# Antibody Fv substitutions against a Nitratiruptor nucleotidyltransferase

The binder covers a surface of the Nitratiruptor nucleotidyltransferase where hydrophobic strand residues lie between helices bearing both nonpolar and charged side chains. All structures and effects on binding here are computed estimates, not measurements.

Target sequence: MQQIIDTIVERFKNDSYLIILFGSYAAHKQHRDSNLDIYIVTKDNIFPNNWTQKSQIYLKYARKISDLQKIIPIDLIVHTQPMYKKFVELQSSFSKKIFQQGIVLWDAKLHKSG

Starting design: VH: EVKLQQSGAELARPGTSVKLSCKASGYTDGPYYLQWIKQRPGQGLEWIGAVQLLFGNTRFSQKFKGKATLTADKSSSTAYMQLSSLSSEDSAVYFCARILSRFSKYLGPKLHYWGQGTSVTVSA VL: DIVMTQSQKFMSTSIGDRVSITCKASQNIGSFLAWYQQKPGQSPKLLIYSASNRATGVPDRFIGSESGTDFTLTISNMQSEDLADYFCQQVYSNIRAFGAGTKLELK

In silico complex, binder last:
């Protein structure tokens, strides 16, 4: 498990503002068939206008881990920075699951080379 | 650069309350927890609990439930800890620190912050 | 709650020695353990995270290792600036816990 998470962060860190592990693996409630749930905030400052733009942003990340899908099912959620800010402000049960119970794996602001 | 600035020393009577503050500067938008730690003179570190600046969500050590109340003000990026029903056993230095998470390989080496500590003295 | 046990409260040593400080978890915590150094009048400083990874700026004489639920901080070639208190912390559970600490002193 640690090696899979390290691989995901290594592949995504340069394009990502924030990477969060959430769901059962973050809560110590995983079963054999549990998915690995990953939330990503990209470095993009745009709000997608249509499904095509949203899908292109998602596919950039999904393609990088297609080999890992053979080992464990991975659920990706990919947001741009404006989408992230809006999602935080909603304070839905789903956003709270990610932000209150999730584990931050990567934060670009905290890895600023200085 | 992230810094944690804690409030000044407190002198209190038994049975009263004090409220300590910990202000985070630099980076305030993330879903981070700030943890609180007690250290009595000449003794070890005791974990009290943590509060999330973003949502005010809390986690507590069983020992400190009922003694400590943790709150957060997102607009000022400040965490608060209120200690109630003070006794001599509450005399200690209290630290705030950014929580260190499980999968810290990429976050831990540069990013673990401690405040300077706040001394609380409870005397009759 | 998970209990972290540092069985030696004090350890006597000499400059240049190899010193090993131990910490035992009450359950399996994986590699989710940190080591801190604290000098008098100062806040604790992170030395080791994820059981074996040195934090930025920590000299390579500080070595973290693990075997099951037993964790060890080893200081090779001990220096005068290494005289301090050392604490382990489990970071496995959302409810954290520290060991009681080990004070490193000169013989």

Binder residues are marked HC (heavy chain) or LC (light chain), and unmarked residues belong to the target. Numbering is sequential along each chain. Each candidate is built on the running best and compared with it.

## HC Tyr32 to Met, HC Arg98 to Gln, HC Phe103 to Trp

In CDR-H1, HC Tyr32 rests on Val104 and hydrogen bonds to Asp107. In CDR-H3, HC Arg98 grazes Leu110, while HC Phe103 lies against Gln2, Ile5, Leu21, Ile103 and Leu105.

Predicted binding is sharply reduced, and the starting design stays. No reliable pose emerges. Methionine cannot replace the tyrosine hydroxyl, and tryptophan may crowd the hydrophobic patch.

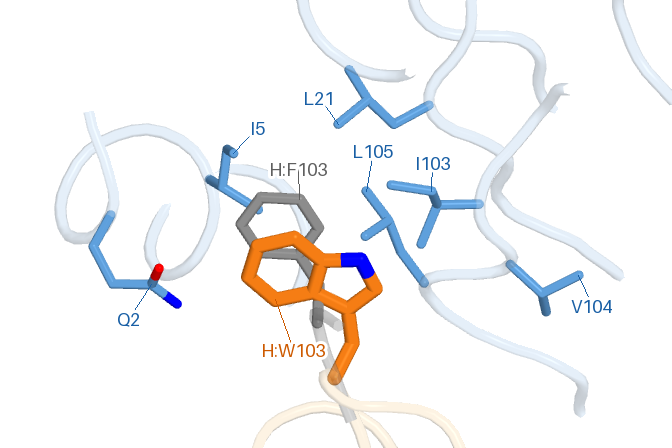
HC Phe103 to Trp near Ile5, Leu21, Ile103 and Leu105, with the old side chain gray, the new one orange and target residues blue. Each close-up shows one of several predicted models, with close polar atoms joined by dashes; the text goes by what most predictions agree on, which may be fewer bonds.

## HC Tyr33 to Trp, HC Ser104 to Ala, HC Leu111 to Lys

HC Tyr33 hydrogen bonds to the Gln100 backbone, HC Ser104 has no steady contact, and HC Leu111 touches Leu110.

This candidate is dropped, with predicted binding greatly reduced. Its placement is uncertain, so losing the hydroxyl and putting a charge beside Leu110 are only possible causes.

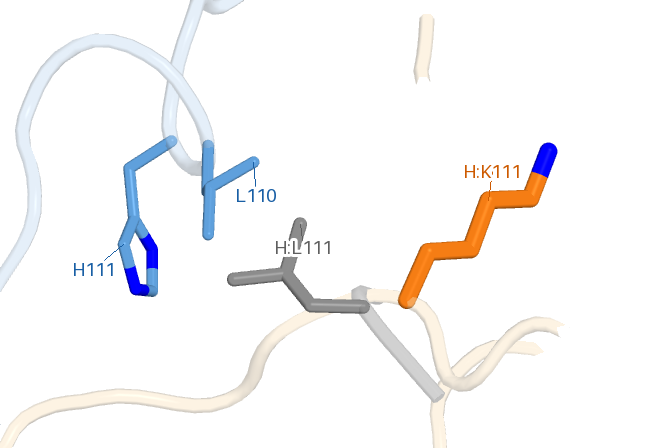
HC Leu111 to Lys beside Leu110 and His111, overlaid on the earlier design's pose.

## HC Leu54 to Phe, HC Asn57 to Phe, HC Arg102 to Gln

In CDR-H2, HC Leu54 touches Val88 and HC Asn57 touches Gln100. HC Arg102 hydrogen bonds to His28 and the Ala26 backbone and leans on Ile103.

Predicted binding is improved, making this the running best. HC Phe54 keeps Val88, HC Phe57 spans Lys96 and Gln100, and HC Gln102 makes no lasting contact. The ring at HC 57 may help by covering the aliphatic parts of two long side chains, though its effect is not isolated.

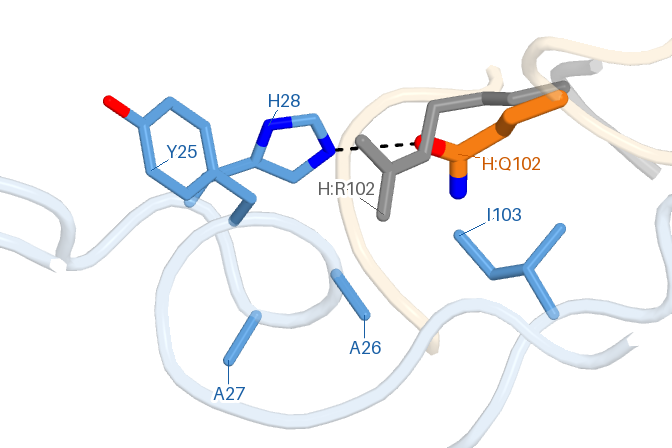
HC Arg102 to Gln near Ala26, His28 and Ile103.

## HC Ser101 to Val, LC Asn94 to Thr

HC Ser101 only brushes Ile103, and LC Asn94 in CDR-L3 has no steady contact.

The pair leaves predicted binding reduced and is not kept. HC Val101 settles on Ile103 and LC Thr94 stays clear of the target. HC Pro31 loses Ile20, but HC Tyr27 regains Asp107 and Leu110, so the contacts offer no clear explanation.

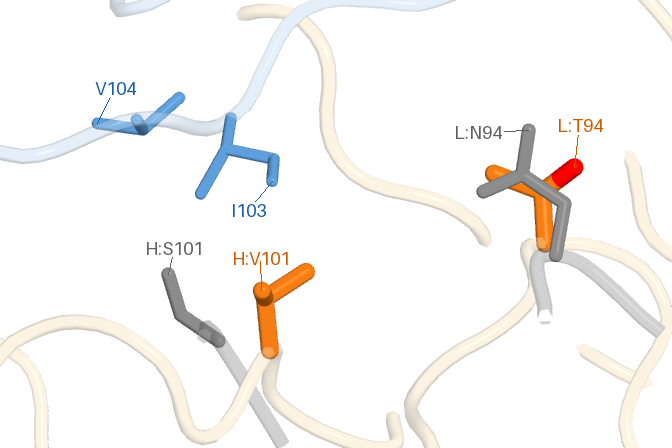
HC Ser101 to Val and LC Asn94 to Thr, with Ile103 and Val104.

## HC Phe54 to Leu, LC Asn94 to Thr

HC Phe54 sits against Val88, while LC Asn94 holds no target residue.

With predicted binding improved, both substitutions enter the running best. HC Leu54 still meets Val88, LC Thr94 remains uninvolved, and HC Phe55 gains Gln91 and Lys96. The smaller leucine may give its neighbour room to settle.

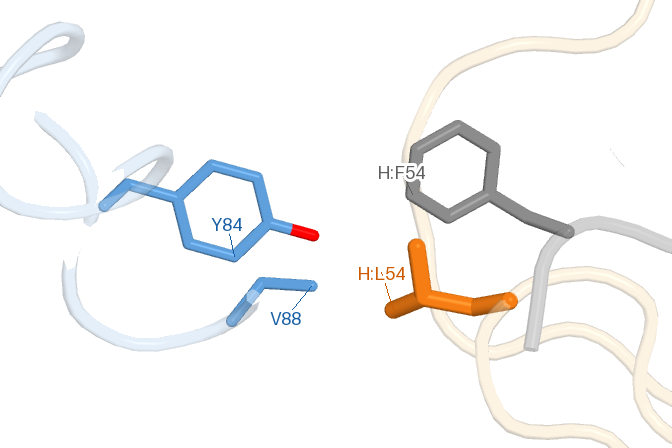
HC Phe54 to Leu beside Tyr84 and Val88.

## HC Tyr32 to Glu, LC Phe32 to Leu

HC Tyr32 covers Val104 and hydrogen bonds to Asp107. In CDR-L1, LC Phe32 rests on His28.

Predicted binding is strongly reduced, so neither is retained. HC Glu32 still reaches Val104 but brings a negative charge close to Asp107, and LC Leu32 hardly meets His28. Repulsion and lost ring packing probably both contribute.

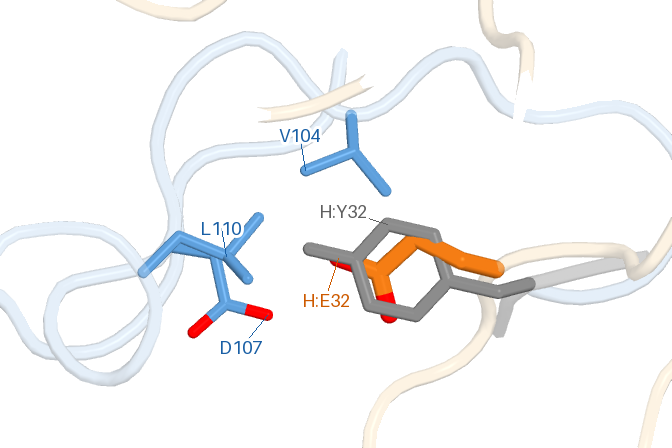
HC Tyr32 to Glu near Val104, Asp107 and Leu110.

## HC Gly30 to Asp, HC Phe57 to Arg, HC Leu111 to Ile

HC Gly30 skims Leu18 and Tyr84, HC Phe57 covers Lys96 and Gln100, and HC Leu111 touches Leu110.

The running best stands, as predicted binding is much reduced. No dependable pose results. Arginine could repel Lys96, and aspartate may suit neither the loop's shape nor its nonpolar surroundings.

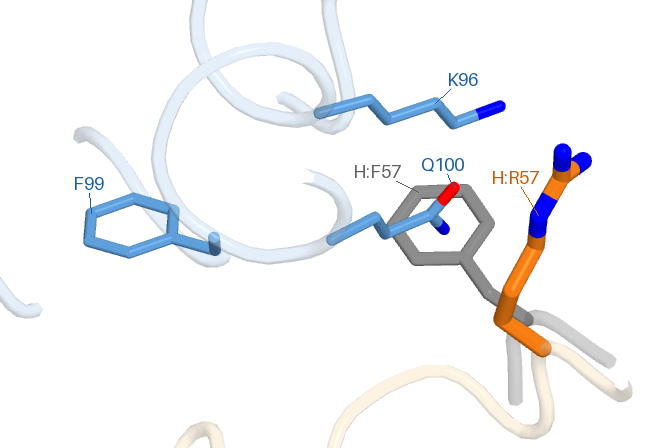
HC Phe57 to Arg near Lys96, Phe99 and Gln100.

## HC Phe55 to Thr, HC Phe57 to Thr, HC Arg59 to His

HC Phe55 contacts Val88, Gln91, Lys96 and Phe99, and HC Phe57 lies over Lys96 and Gln100. HC Arg59 hydrogen bonds to the Gln100 backbone.

Predicted binding is reduced by a wide margin, and the set is discarded. HC Thr55 only grazes the target and HC His59 loses contact. HC Thr57 hydrogen bonds to Gln100, which apparently cannot make up for two rings and the reach of arginine.

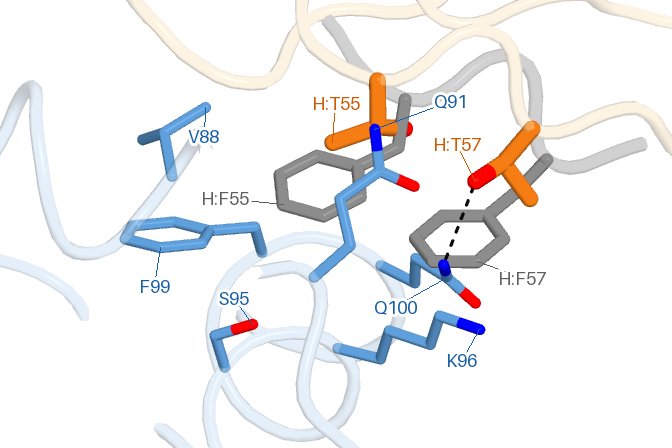
HC Phe55 to Thr and HC Phe57 to Thr, with Val88, Lys96, Phe99 and Gln100.

## HC Gly30 to Asp, HC Tyr33 to Trp, HC Gln102 to Arg

HC Gly30 lies lightly against Leu18 and Tyr84, HC Tyr33 bonds to the Gln100 backbone, and HC Gln102 has no steady partner.

Nothing carries forward, because predicted binding is heavily reduced. The complex has no trustworthy pose. The starting design accommodates HC Arg102, so suspicion falls more on the two CDR-H1 substitutions.

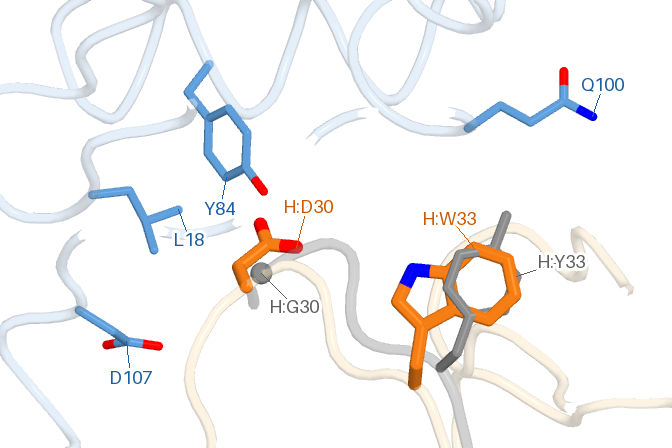
HC Gly30 to Asp and HC Tyr33 to Trp near Leu18, Tyr84 and Gln100, overlaid on the earlier design's pose.

## HC Gly30 to Ile, HC Pro31 to Lys

HC Gly30 just reaches Leu18 and Tyr84, while HC Pro31 nestles against Ile20, Phe99 and Val104.

Here predicted binding is greatly reduced, and the pair is set aside. HC Ile30 finds no contact. HC Lys31 trades Ile20 for Leu18 and forms a salt bridge with Asp107, but HC Asp29 now also lies near that acid. Replacing glycine and proline may distort the loop at a cost the salt bridge cannot repay.

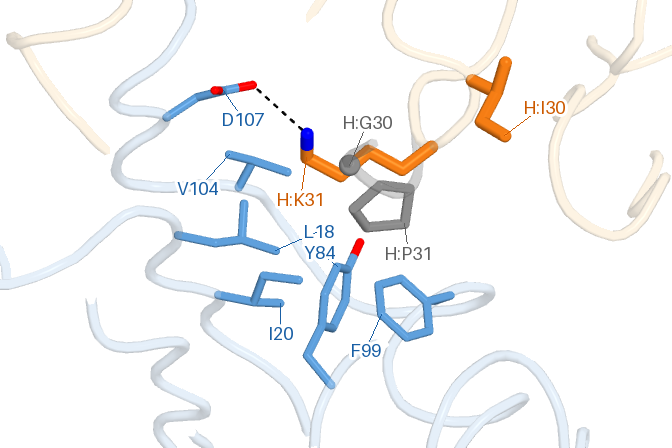
HC Pro31 to Lys and HC Gly30 to Ile, with Leu18, Ile20, Phe99, Val104 and Asp107.

## HC Tyr32 to Thr, HC Ser104 to Ala

HC Tyr32 engages Val104 and Asp107. In the running best, HC Ser104 rests on Leu105 and hydrogen bonds to its backbone.

Predicted binding is steeply reduced, and both original residues stay. HC Thr32 loses contact and HC Ala104 only skims Val104 and Leu105. Threonine seems too short to reach, and alanine has no hydroxyl to offer the strand.

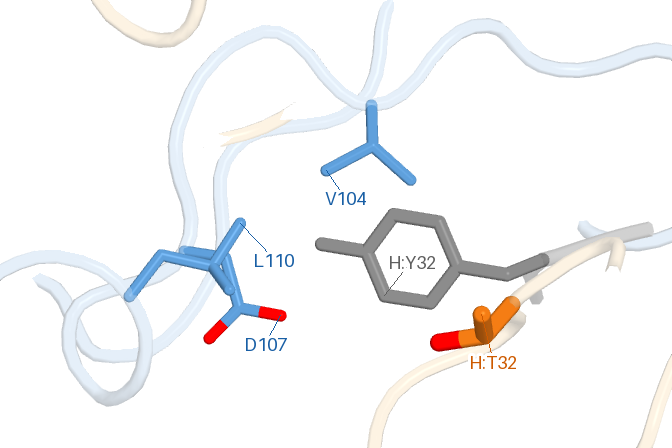
HC Tyr32 to Thr near Val104, Asp107 and Leu110.

## HC Phe55 to Ser, HC Ser104 to Phe, HC Tyr106 to Asn

HC Phe55 lies among Val88, Gln91, Lys96 and Phe99, and HC Ser104 holds Leu105. HC Tyr106 covers Val9, Glu10, Lys13 and Trp106, with hydrogen bonds to Glu10 and His111.

The candidate is rejected, its predicted binding severely reduced. HC Ser55 merely brushes Gln100, and neither HC Phe104 nor HC Asn106 keeps a contact. Stripping aromatic packing from two separate patches is the likely cost.

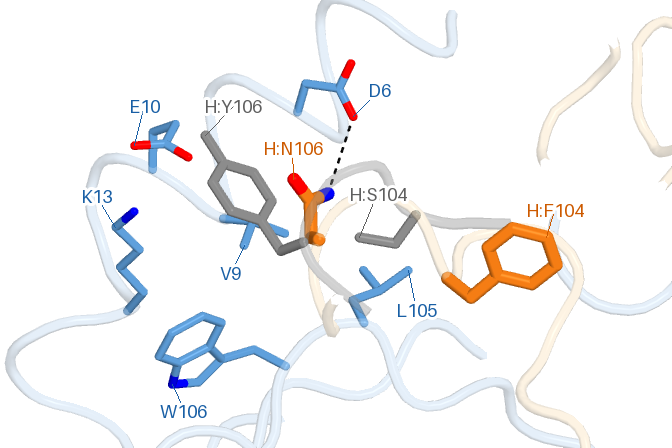
HC Tyr106 to Asn and HC Ser104 to Phe, with Val9, Glu10, Lys13, Leu105 and Trp106.

## HC Gly30 to Asp, HC Leu54 to Ile, HC Phe55 to Ile

HC Gly30 grazes Leu18 and Tyr84. HC Leu54 and HC Phe55 share Val88, with the ring extending to Gln91, Lys96 and Phe99.

Predicted binding is far reduced, leaving the running best in place. No credible pose is found. Beta-branched side chains may fit the helices poorly, but HC Asp30 also appears in other poorly scoring candidates and could be responsible.

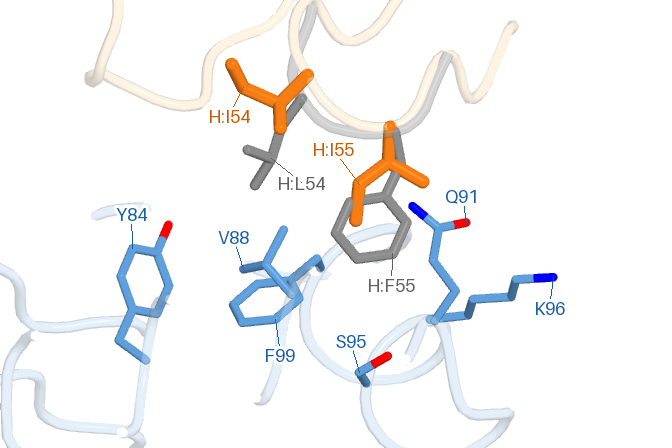
HC Phe55 to Ile and HC Leu54 to Ile near Val88, Gln91, Lys96 and Phe99, overlaid on the earlier design's pose.

## HC Phe55 to Tyr, HC Ser101 to Val, LC Arg96 to Tyr

HC Phe55 contacts Val88, Gln91, Lys96 and Phe99. HC Ser101 brushes Ile103, and LC Arg96 has no steady contact.

All three are adopted, as predicted binding is improved. HC Tyr55 keeps the ring's contacts and adds hydrogen bonds to Ser95 and the Val88 backbone. HC Val101 rests on Ile103, LC Tyr96 stays off the target, and HC Asp29 regains a salt bridge with Lys109. The new hydroxyl is a plausible cause, though unproven. The valine's role is unclear, since it also occurs in an earlier candidate that falls short.

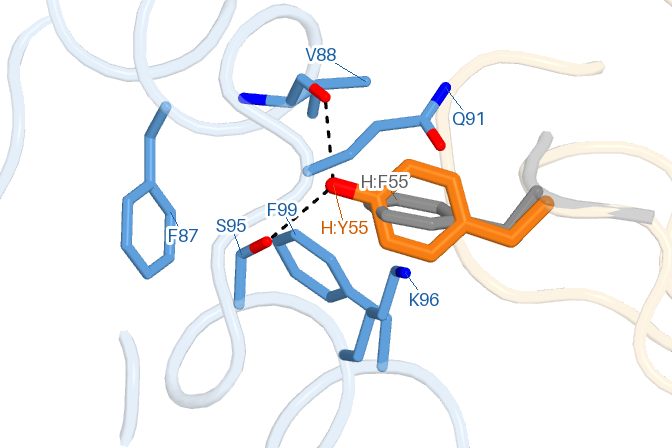
HC Phe55 to Tyr among Val88, Gln91, Ser95, Lys96 and Phe99.

## The resulting design

The best design overall carries HC Tyr55, HC Phe57, HC Val101, HC Gln102, LC Thr94 and LC Tyr96. Its predicted binding is greatly improved over the start, with a confidently modelled interface.

Final sequence: VH: EVKLQQSGAELARPGTSVKLSCKASGYTDGPYYLQWIKQRPGQGLEWIGAVQLLYGFTRFSQKFKGKATLTADKSSSTAYMQLSSLSSEDSAVYFCARILVQFSKYLGPKLHYWGQGTSVTVSA VL: DIVMTQSQKFMSTSIGDRVSITCKASQNIGSFLAWYQQKPGQSPKLLIYSASNRATGVPDRFIGSESGTDFTLTISNMQSEDLADYFCQQVYSTIYAFGAGTKLELK

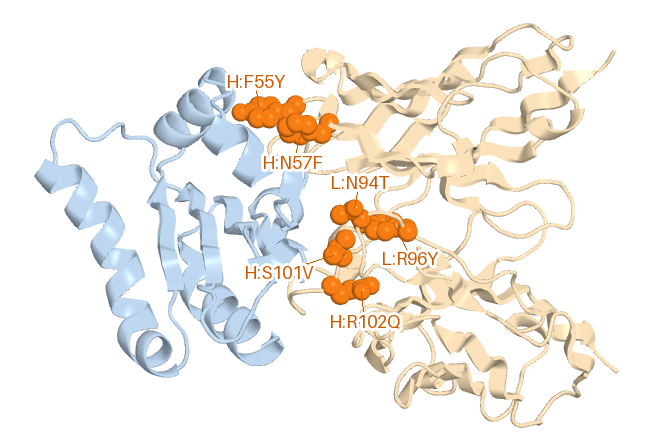
The whole final complex, with the target pale blue, the binder pale orange and side chains that differ from the start as orange spheres.

## What this target wants from a binder

The predictions favor aromatic side chains across several patches, though grouped substitutions leave individual contributions uncertain. The surface from Val88 to Gln100 suits HC Tyr55 and HC Phe57, with leucine sufficient at HC 54. HC Tyr33 and HC Arg59 supply hydrogen bonds to the Gln100 backbone.

Over the strands, the favored residues are HC Phe103 on the patch around Leu21, Ile103 and Leu105, a small hydroxyl at HC 104, and HC Tyr32 between Val104 and Asp107. HC Tyr106 covers Val9 and Trp106 while bonding to Glu10, and LC Phe32 covers His28.

The predictions argue against replacing HC Gly30 or HC Pro31, shrinking the interface rings, and introducing tryptophan at HC 33 or HC 103. They also disfavor an acid beside Asp107 and, more tentatively, a positive charge beside Lys96.